The target is a DUF4145 domain-containing protein from Gammaproteobacteria, possibly just one domain of it, and the binder is an antibody Fv. All structures and binding effects here are model predictions, so experiments could show something different.

Target: MRVRNYISLKDREPRQAPDHLPQAIDAAFREGAACLGVGCVNAASTMFRLCVDMAVSDILKDVSGEQPDPRTKRSLGLLIPWLFEKGYLPEELHDLSTCIKDDGNDGAHRGNLSEQDADDLFDFTVVLLEGLYTRKERIRLARIRRNERGKGG

Starting design: VH: EVQLQQSGPGLVKPSQTLSLTCAISGDSVSNSSTFWNWIRQSPSRGLEWLGRTRLYFKWVNDYAVSVKSRITINPDTSKNQFSLQLNSVTPEDTAVYYCARIRRLEGQFFIENNLDVWGQGTMVTVSS VL: QAVVTQPASVSGSPGQSITISCTGTSSDVGRIGEVSWYQQHPGKAPKLIIYEDDERPSGISYRFSGSKSGNTASLTISGLQAEDEANYYCSSGLGEISFGGGTKVTVL

Predicted starting complex, target first:
């Protein structure tokens, strides 16, 4: 049952990417959103997992001291739990993140994501990207605008 | 109104174990949004982060590489405290020791290095 | 594994503005993460005055401001006062926290 196929394409706009994303992440997100808009859920999910992979790699750049071992670093299904355990991701995202599983090679990626898992992955991706990139820049810009009003007379 | 009150001996002999306790009021050691840290300060090394403990489904400890082989940090939920044990001390471990809290502040995405509440400090001298 | 460095001392006259730098020193990464700043008076515990590069905790004077550009974070104290004479430390790191060596601020 494909309810979206009966909605006008004008009514099914691709989701907009969060603002202020790094270029590679922005491109991957927009590709995922376009796939989602035409009902290609598995292709969309692949692109959103790529966004997550690039974003958590950025988190790791700021991690000092203990690093994840190479096996954990290569697998989102191991890396995401490690990040939560260390406190590098907010606990509110935990339930959404359970859709990210480490089959590491072939299993769950062969189109076996439930619609709920795909929705959770999308939501996790958006919240993660907004938290890492969008929110900080918006707050910085808002402060700049406030400071300019304080100078203006 | 969160306060951290430290206790423990100020003199420890070389090769023995340094043991300090930090009592928490106004917060809970079991608060999953907080990390409970130990830091020390000496003239030669300045401020030095030693480690922390945190509850996330289970107790998770992180230790500085420089002391990882000798340090243990233990929470005590019944007393709302957490402790530091540093084994095999030498005179180089002479320092003022602090406990301190990190919590995610409103609007923060990451739990950062913002040590917002500190204990009063305990001078520990390692000498024969 | 000193991640950040600070000047040993900075001095200024009352009413002036001073700036303390905190620069990342890791050649492998060449970056500084989110920075916090602490003020420490003699015999007292450090006190958090800036977090997330430029946020002030409640109760911290607007005379303290933080900024970051590239690999360098800065703490600026405007309207310098006698009570600002203290040691100032930056910190950086997600995970193991690295502190700068501290900057003694002297008010002339």
């Amino acid at each position: 049952m494909r309810v979206r196929n009966y909605i006008s394409l004008k009514d099914r706009e691709p989701r907009q990417a969060p603002d202020h994303l790094p270029q590679a992440i922005d491109a991957a997100f927009r590709e995922g959103a376009a796939c989602l808009g035409v009902g290609c859920v598995n292709a969309a999910s692949t692109m959103f997992r790529l966004c997550v992979d690039m974003a958590v790699s950025d988190i790791l750049k700021d991690v000092s001291g203990e690093q994840p071992d190479p096996r954990t670093k290569r697998s989102l299904g191991l890396l995401i739990p490690w990040l939560f355990e260390k406190g590098y991701l907010p606990e509110e995202l935990h339930d959404l993140s359970t859709c990210i599983k480490d089959d590491g090679n072939d299993g769950a990626h062969r189109g076996n994501l439930s619609e709920q898992d795909a929705d959770d992955l999308f939501d996790f991706t958006v919240v993660l990207l907004e938290g890492l990139y969008t929110r900080k820049e918006r707050i910085r810009l808002a402060r700049i605008r406030r400071n300019e009003r304080g100078k203006g007379g | 109104e969160v306060q951290l009150q430290q206790s423990g001996p100020g003199l420890v002999k070389p090769s023995q174990t340094l043991s300090l306790t930090c009592a928490i009021s106004g917060d809970s050691v079991s608060n999953s949004s907080t990390f409970w840290n130990w830091i020390r300060q000496s003239p030669s090394r300045g401020l030095e982060w030693l480690g922390r403990t945190r509850l996330y489904f289970k107790w998770v400890n992180d230790y500085a590489v420089s002391v990882k082989s000798r340090i243990t940090i233990n929470p005590d939920t019944s007393k709302n405290q957490f402790s530091l044990q540093l084994n095999s001390v030498t005179p180089e471990d002479t320092a003022v020791y602090y406990c301190a809290r990190i919590r995610r502040l409103e609007g923060q995405f990451f739990i950062e290095n913002n040590l917002d509440v500190w204990g009063q400090g305990t001078m520990v001298t390692v000498s024969s | 594994q000193a991640v950040v460095t600070q000047p040993a001392s900075v001095s200024g006259s009352p009413g002036q503005s001073i700036t303390i730098s905190c620069t990342g020193t890791s050649s492998d990464v060449g970056r500084i993460g989110e920075v916090s700043w602490y003020q420490q008076h003699p015999g007292k515990a450090p006190k958090l005055i800036i977090y997330e590069d430029d946020e002030r905790p409640s109760g911290i004077s607007y005379r303290f401001s933080g900024s970051k550009s590239g690999n360098t974070a800065s703490l600026t104290i405007s309207g310098l006062q006698a009570e600002d004479e203290a040691n100032y430390y930056c910190s950086s790191g997600l995970g193991e926290i690295s502190f700068g060596g501290g900057t003694k601020v002297t008010v002339l």

Numbering runs sequentially along each chain. The heavy-chain CDR-H2 loop meets target F84, E85 and E91, while CDR-H3 rests F109 and F110 against a hydrophobic patch around target L132. Light-chain CDR-L3 follows the target's D62 to G65 stretch, and acidic light-chain residues pair with target K136 and R143. Each mutant is compared with the working design, the best so far.

What happens with heavy-chain S33R and light-chain I32F?

Result: a predicted gain, and this becomes the working design. Neither original residue holds a steady contact. The arginine, in CDR-H1, forms a salt bridge with target E92, while the phenylalanine, in CDR-L1, lies against target D58, I59, D62, L132 and Y133. Either added charge pairing or added burial could be responsible.

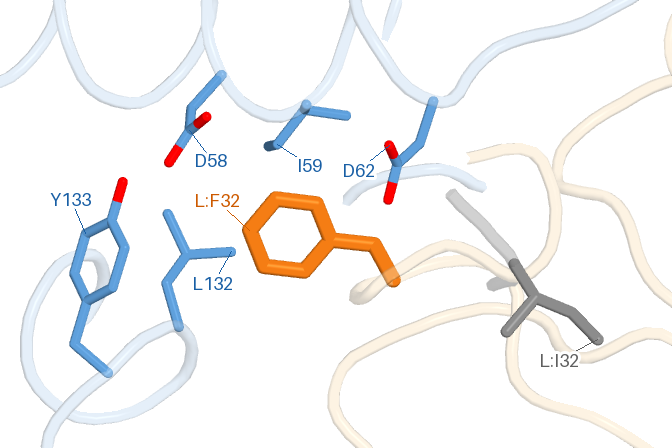
Light-chain I32F beside target D58, I59, D62, L132 and Y133, with the old side chain gray, the new one orange and target residues blue. In every panel, a dashed line is a polar contact in that particular model; the text follows the consensus of the predictions, so the two can differ.

How do heavy-chain R104K and I111V fare with light-chain G33V?

Result: the mutant is more likely to bind, by the model, and all three swaps carry forward. In CDR-H3, K104 keeps arginine's links to target E91 and G87 and adds a hydrogen bond to the target's L89 backbone. V111 preserves the contacts with target G87 and Y88. Light-chain V33 reaches target D62, which glycine did not.

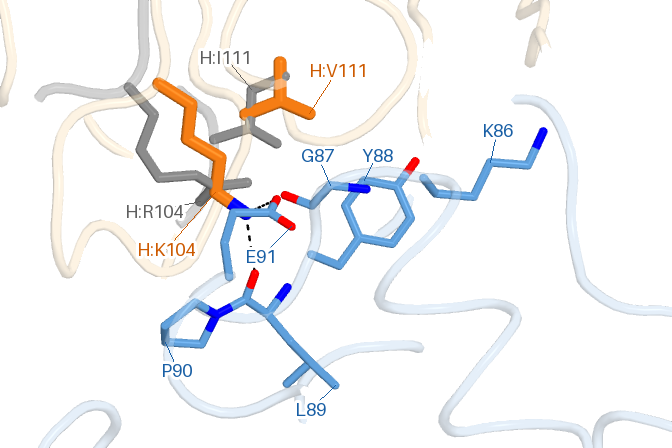
Heavy-chain R104K and I111V along target K86 to E91.

What about heavy-chain F110W and V111I with light-chain G30F?

Result: a predicted loss. Tryptophan touches the same target residues as phenylalanine, I59, Y88 and L132, and light-chain F30 only grazes target K136. I111 loses the backbone hydrogen bond to target G87. Isoleucine made that bond earlier, so the larger neighboring tryptophan may be displacing it.

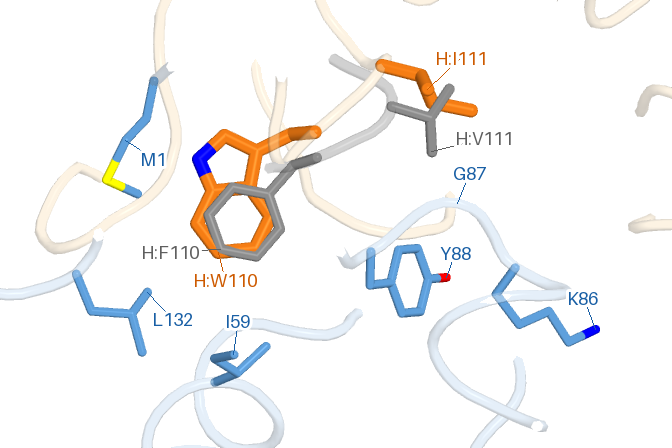
Heavy-chain F110W and V111I near target I59, G87, Y88 and L132.

What comes of heavy-chain R54Q and light-chain E96Y?

Result: the model makes this mutant far less likely to bind. In CDR-H2, R54 bridges to target E91 and hydrogen-bonds to the target's F84 and E85 backbone; the shorter, neutral glutamine does neither. In CDR-L3, tyrosine still rests on target S64 and G65 but loses the hydrogen bonds to S64. Two polar anchors go at once.

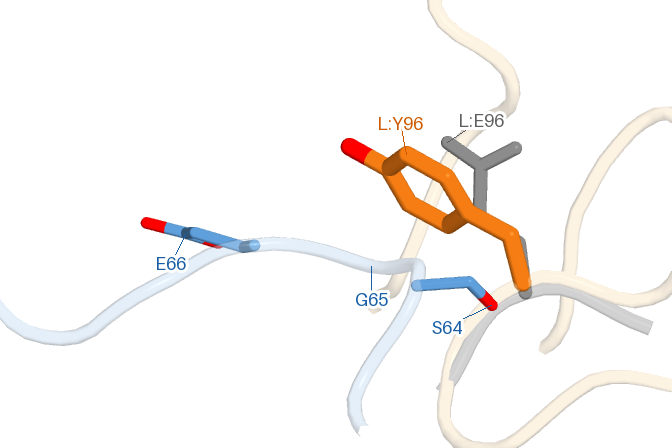
Light-chain E96Y beside target S64, G65 and E66.

How does light-chain S27Y do alongside L94E?

Result: it is less likely to bind, by the model. Position 27 in CDR-L1 stays at the fringe. L94 nestles against target D62, V63 and Y88, with its backbone bonded to target S64, whereas glutamate hardly engages. A negative charge is probably ill suited to a partly hydrophobic spot beside an aspartate.

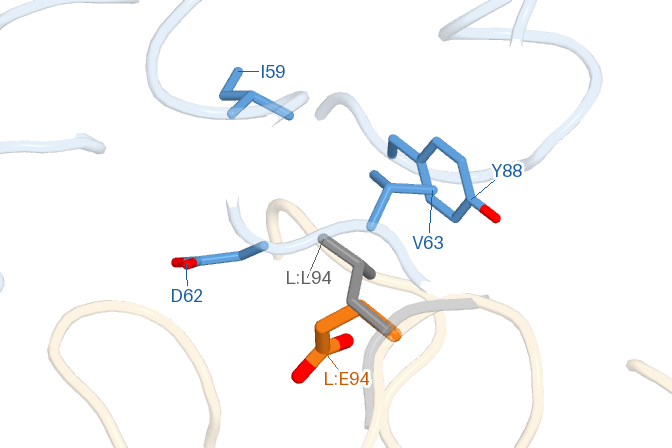
Light-chain L94E near target I59, D62, V63 and Y88.

What do heavy-chain Y56R and E106D bring?

Result: a large predicted loss. In CDR-H2, arginine trades tyrosine's packing on target F84 and E85 for a hydrogen bond to the F84 backbone and a salt bridge to target E91. In CDR-H3, aspartate withdraws from the like-charged target E92. Both look helpful locally, but heavy-chain R33 loses its bridge and K104 its hydrogen bonds. Another positive charge may overcrowd this area.

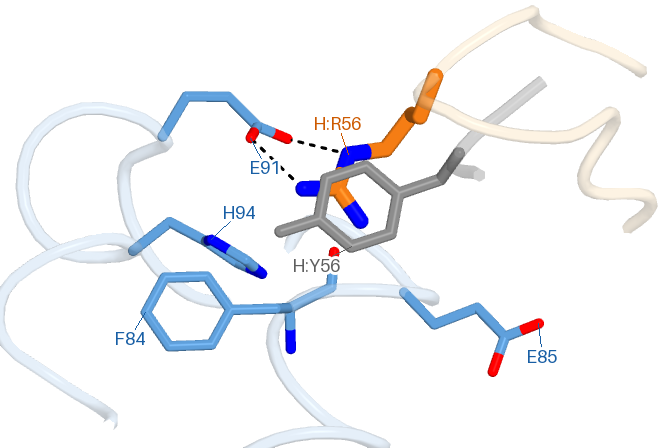
Heavy-chain Y56R among target F84, E85, E91 and H94.

And light-chain S27G paired with L94E?

Result: this mutant is much less likely to bind, by the model. Glycine, like serine, only brushes target D62. Glutamate again gives up leucine's packing and the bonds to target S64, making the shared swap the natural suspect. The contacts do not clearly explain why this pairing fares worse than the previous one.

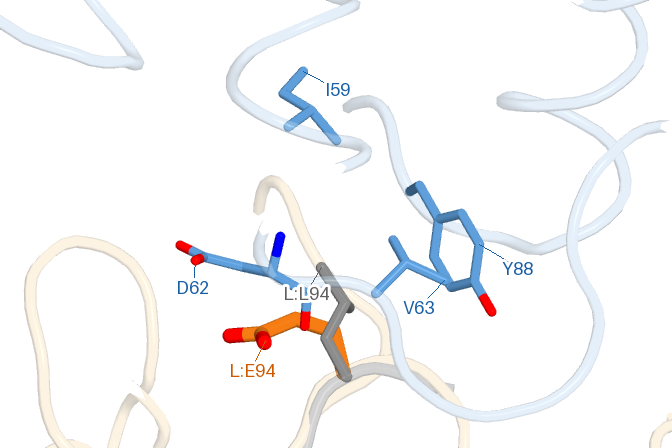
Light-chain L94E with target I59, D62, V63 and Y88.

Where do heavy-chain R33N and light-chain V33M lead?

Result: to a predicted loss. Methionine sits on target D62 as valine does. Asparagine, however, cannot replace arginine's salt bridge to target E92, and heavy-chain R54 and K104 also lose their bridges to target E91. The basic residues around this acidic pair seem to depend on one another.

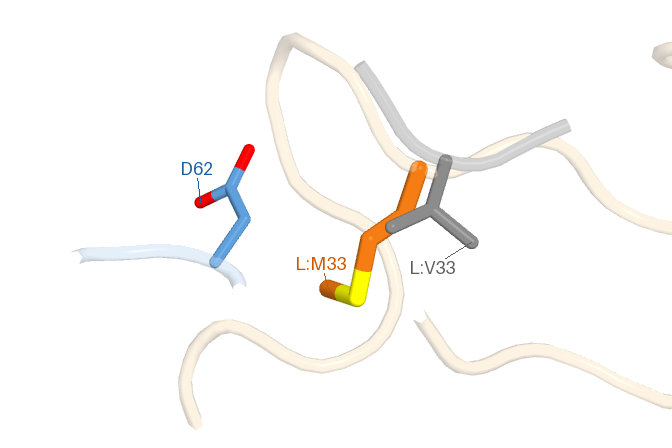
Light-chain V33M next to target D62.

What is the effect of heavy-chain F57E and E112G?

Result: a predicted gain, making this the working design. In CDR-H2, glutamate gives up most of phenylalanine's contact with target H94, and CDR-H3 position 112 has no steady contact before or after. Elsewhere, heavy-chain R33 settles against target E91, and heavy-chain V60 and N61 engage target K86. The loops may seat better, though the swapped residues' own contacts offer no explanation.

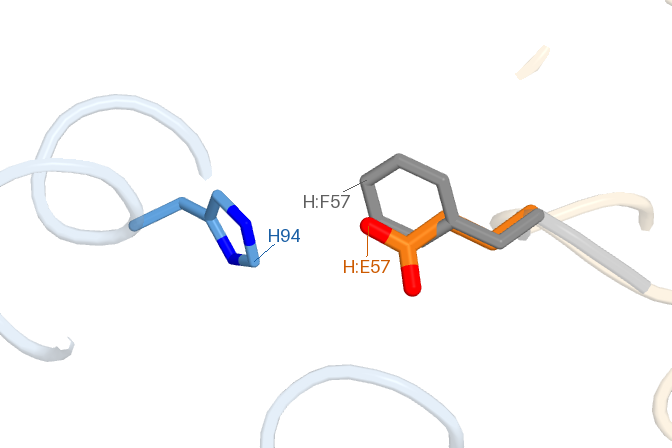
Heavy-chain F57E beside target H94.

What if heavy-chain V111I and light-chain F32I restore two starting residues?

Result: the predicted loss is large. I111 loses its backbone bond to target G87 and its packing on target Y88. Light-chain I32 only skims target D62, abandoning the surface the aromatic ring covers, and light-chain E34 parts from target K136. The ring's breadth probably matters, though neither reversion is tested alone.

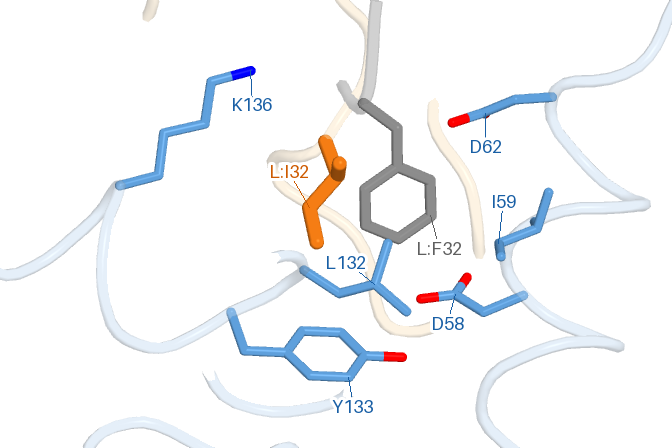
Light-chain F32I near target D58, I59, D62, L132, Y133 and K136.

How do heavy-chain V60P and light-chain L94A turn out?

Result: binding is far less likely, by the model. In CDR-H2, proline keeps valine's contact with target E85 but not K86, and heavy-chain K58 loses its bridge to target E85. Alanine gives up leucine's packing and the backbone bonds to target S64. Since alanine is uncharged, position 94 seems to need hydrophobic bulk as well as freedom from repulsion.

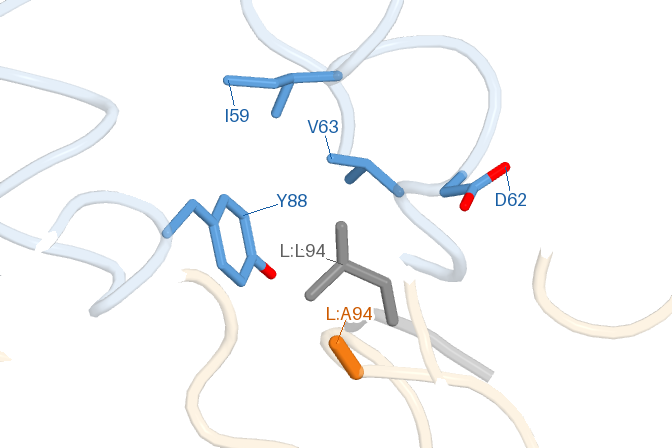
Light-chain L94A facing target I59, D62, V63 and Y88.

What follows from heavy-chain R54K and light-chain D54Q?

Result: another large predicted loss. Lysine keeps the positive charge yet loses the bridge to target E91 and the bonds to the target's F84 and E85 backbone. Arginine's branched tip can donate hydrogen bonds across a wider span, which may be what counts. In CDR-L2, glutamine still touches target R143 but cannot form aspartate's salt bridge.

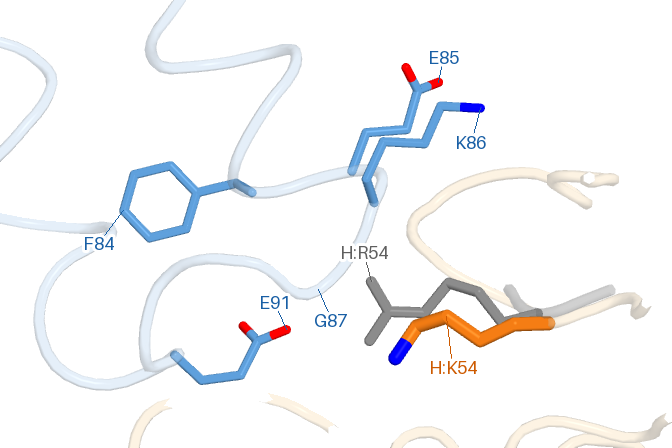
Heavy-chain R54K near target F84, E85 and E91.

What happens with heavy-chain R54W and F110V?

Result: the model rates the mutant far less likely to bind. Tryptophan lies on target E85, K86 and G87 but makes none of arginine's polar links. Valine keeps target Y88 while falling short of target I59 and L132. A polar site gets a ring as a hydrophobic site loses one, and both plausibly hurt.

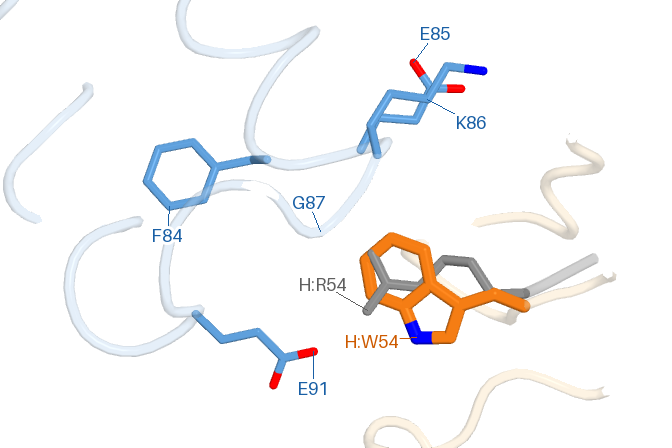
Heavy-chain R54W by target F84 to G87 and E91.

How about light-chain R31T with G95Q?

Result: a predicted loss. In CDR-L3, glutamine adds hydrogen bonds to target S64 and E66 where glycine made little contact. In CDR-L1, threonine keeps the backbone bond to target K136 but drops arginine's salt bridges to target D58 and D62. The lost charge pairing may outweigh the new bonds.

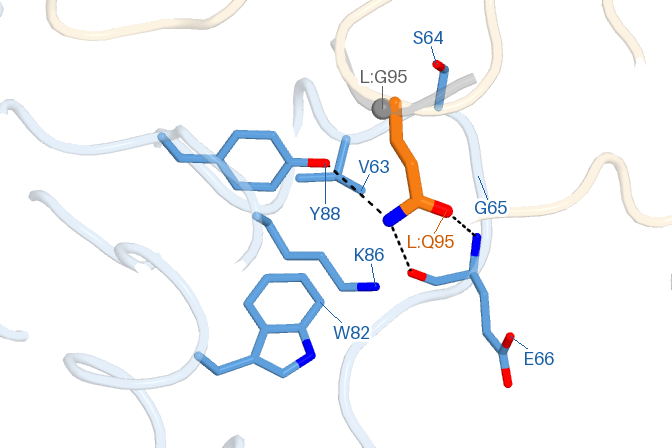
Light-chain G95Q near target V63, S64, G65 and E66.

What do heavy-chain R33G, Y56S and E57R do together?

Result: they give a large predicted loss. Glycine removes the contacts with target E91 and E92, and serine loses tyrosine's packing on target F84, E85 and E91 and its hydrogen bond to target H94. R57, like glutamate, stays marginal. Heavy-chain R54 also loses its bridge to target E91, suggesting that its neighbors help position it.

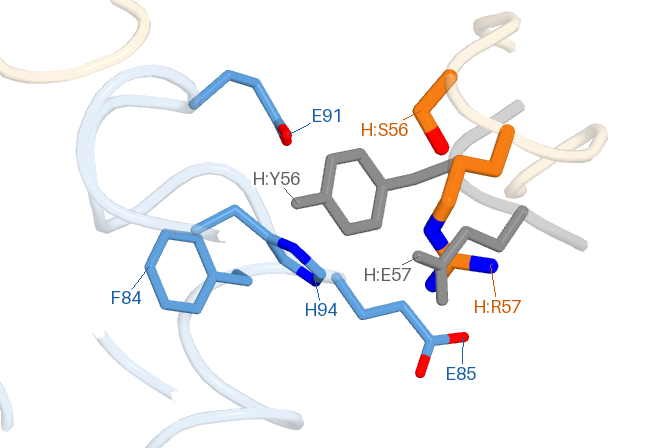
Heavy-chain Y56S and E57R near target F84, E85, E91 and H94.

The best design overall carries heavy-chain S33R, F57E, R104K, I111V and E112G, plus light-chain I32F and G33V. It shows a large predicted gain over the start, and the model is confident in its interface.

Final design: VH: EVQLQQSGPGLVKPSQTLSLTCAISGDSVSNSRTFWNWIRQSPSRGLEWLGRTRLYEKWVNDYAVSVKSRITINPDTSKNQFSLQLNSVTPEDTAVYYCARIRKLEGQFFVGNNLDVWGQGTMVTVSS VL: QAVVTQPASVSGSPGQSITISCTGTSSDVGRFVEVSWYQQHPGKAPKLIIYEDDERPSGISYRFSGSKSGNTASLTISGLQAEDEANYYCSSGLGEISFGGGTKVTVL

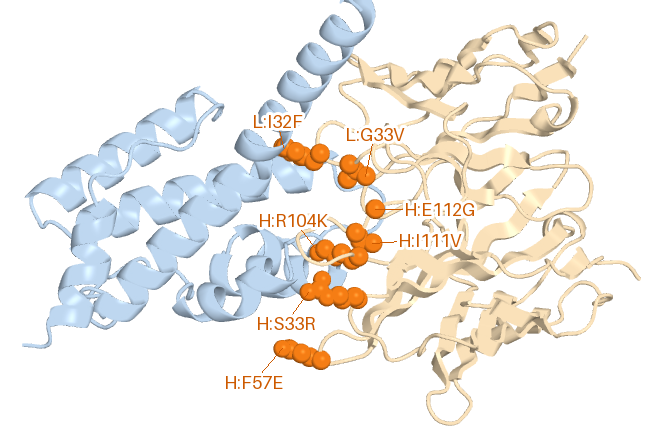
The final complex, with the target pale blue, the binder pale orange and side chains that differ from the start as orange spheres.

The predictions favor well-placed positive charges against this target's acidic patches: heavy-chain R33, R54 and K104 at target E91 and E92, and light-chain R31 at target D58 and D62. Acidic light-chain E34, D54 and E55 complement target K136 and R143. They also favor aromatic rings at heavy-chain 109 and 110 and light-chain 32 over the target's I59 and L132 patch, with heavy-chain Y56 on target F84 and E85. Heavy-chain V111 and light-chain L94 combine packing with backbone bonds to target G87 and S64, and light-chain E96 reinforces the hold on S64.

Because the swaps come in groups, single-position lessons remain inferences. Still, the predictions argue against replacing heavy-chain R54, even with lysine, putting a small or acidic residue at light-chain 94, shrinking these aromatic rings, or adding contacts at the expense of established salt bridges.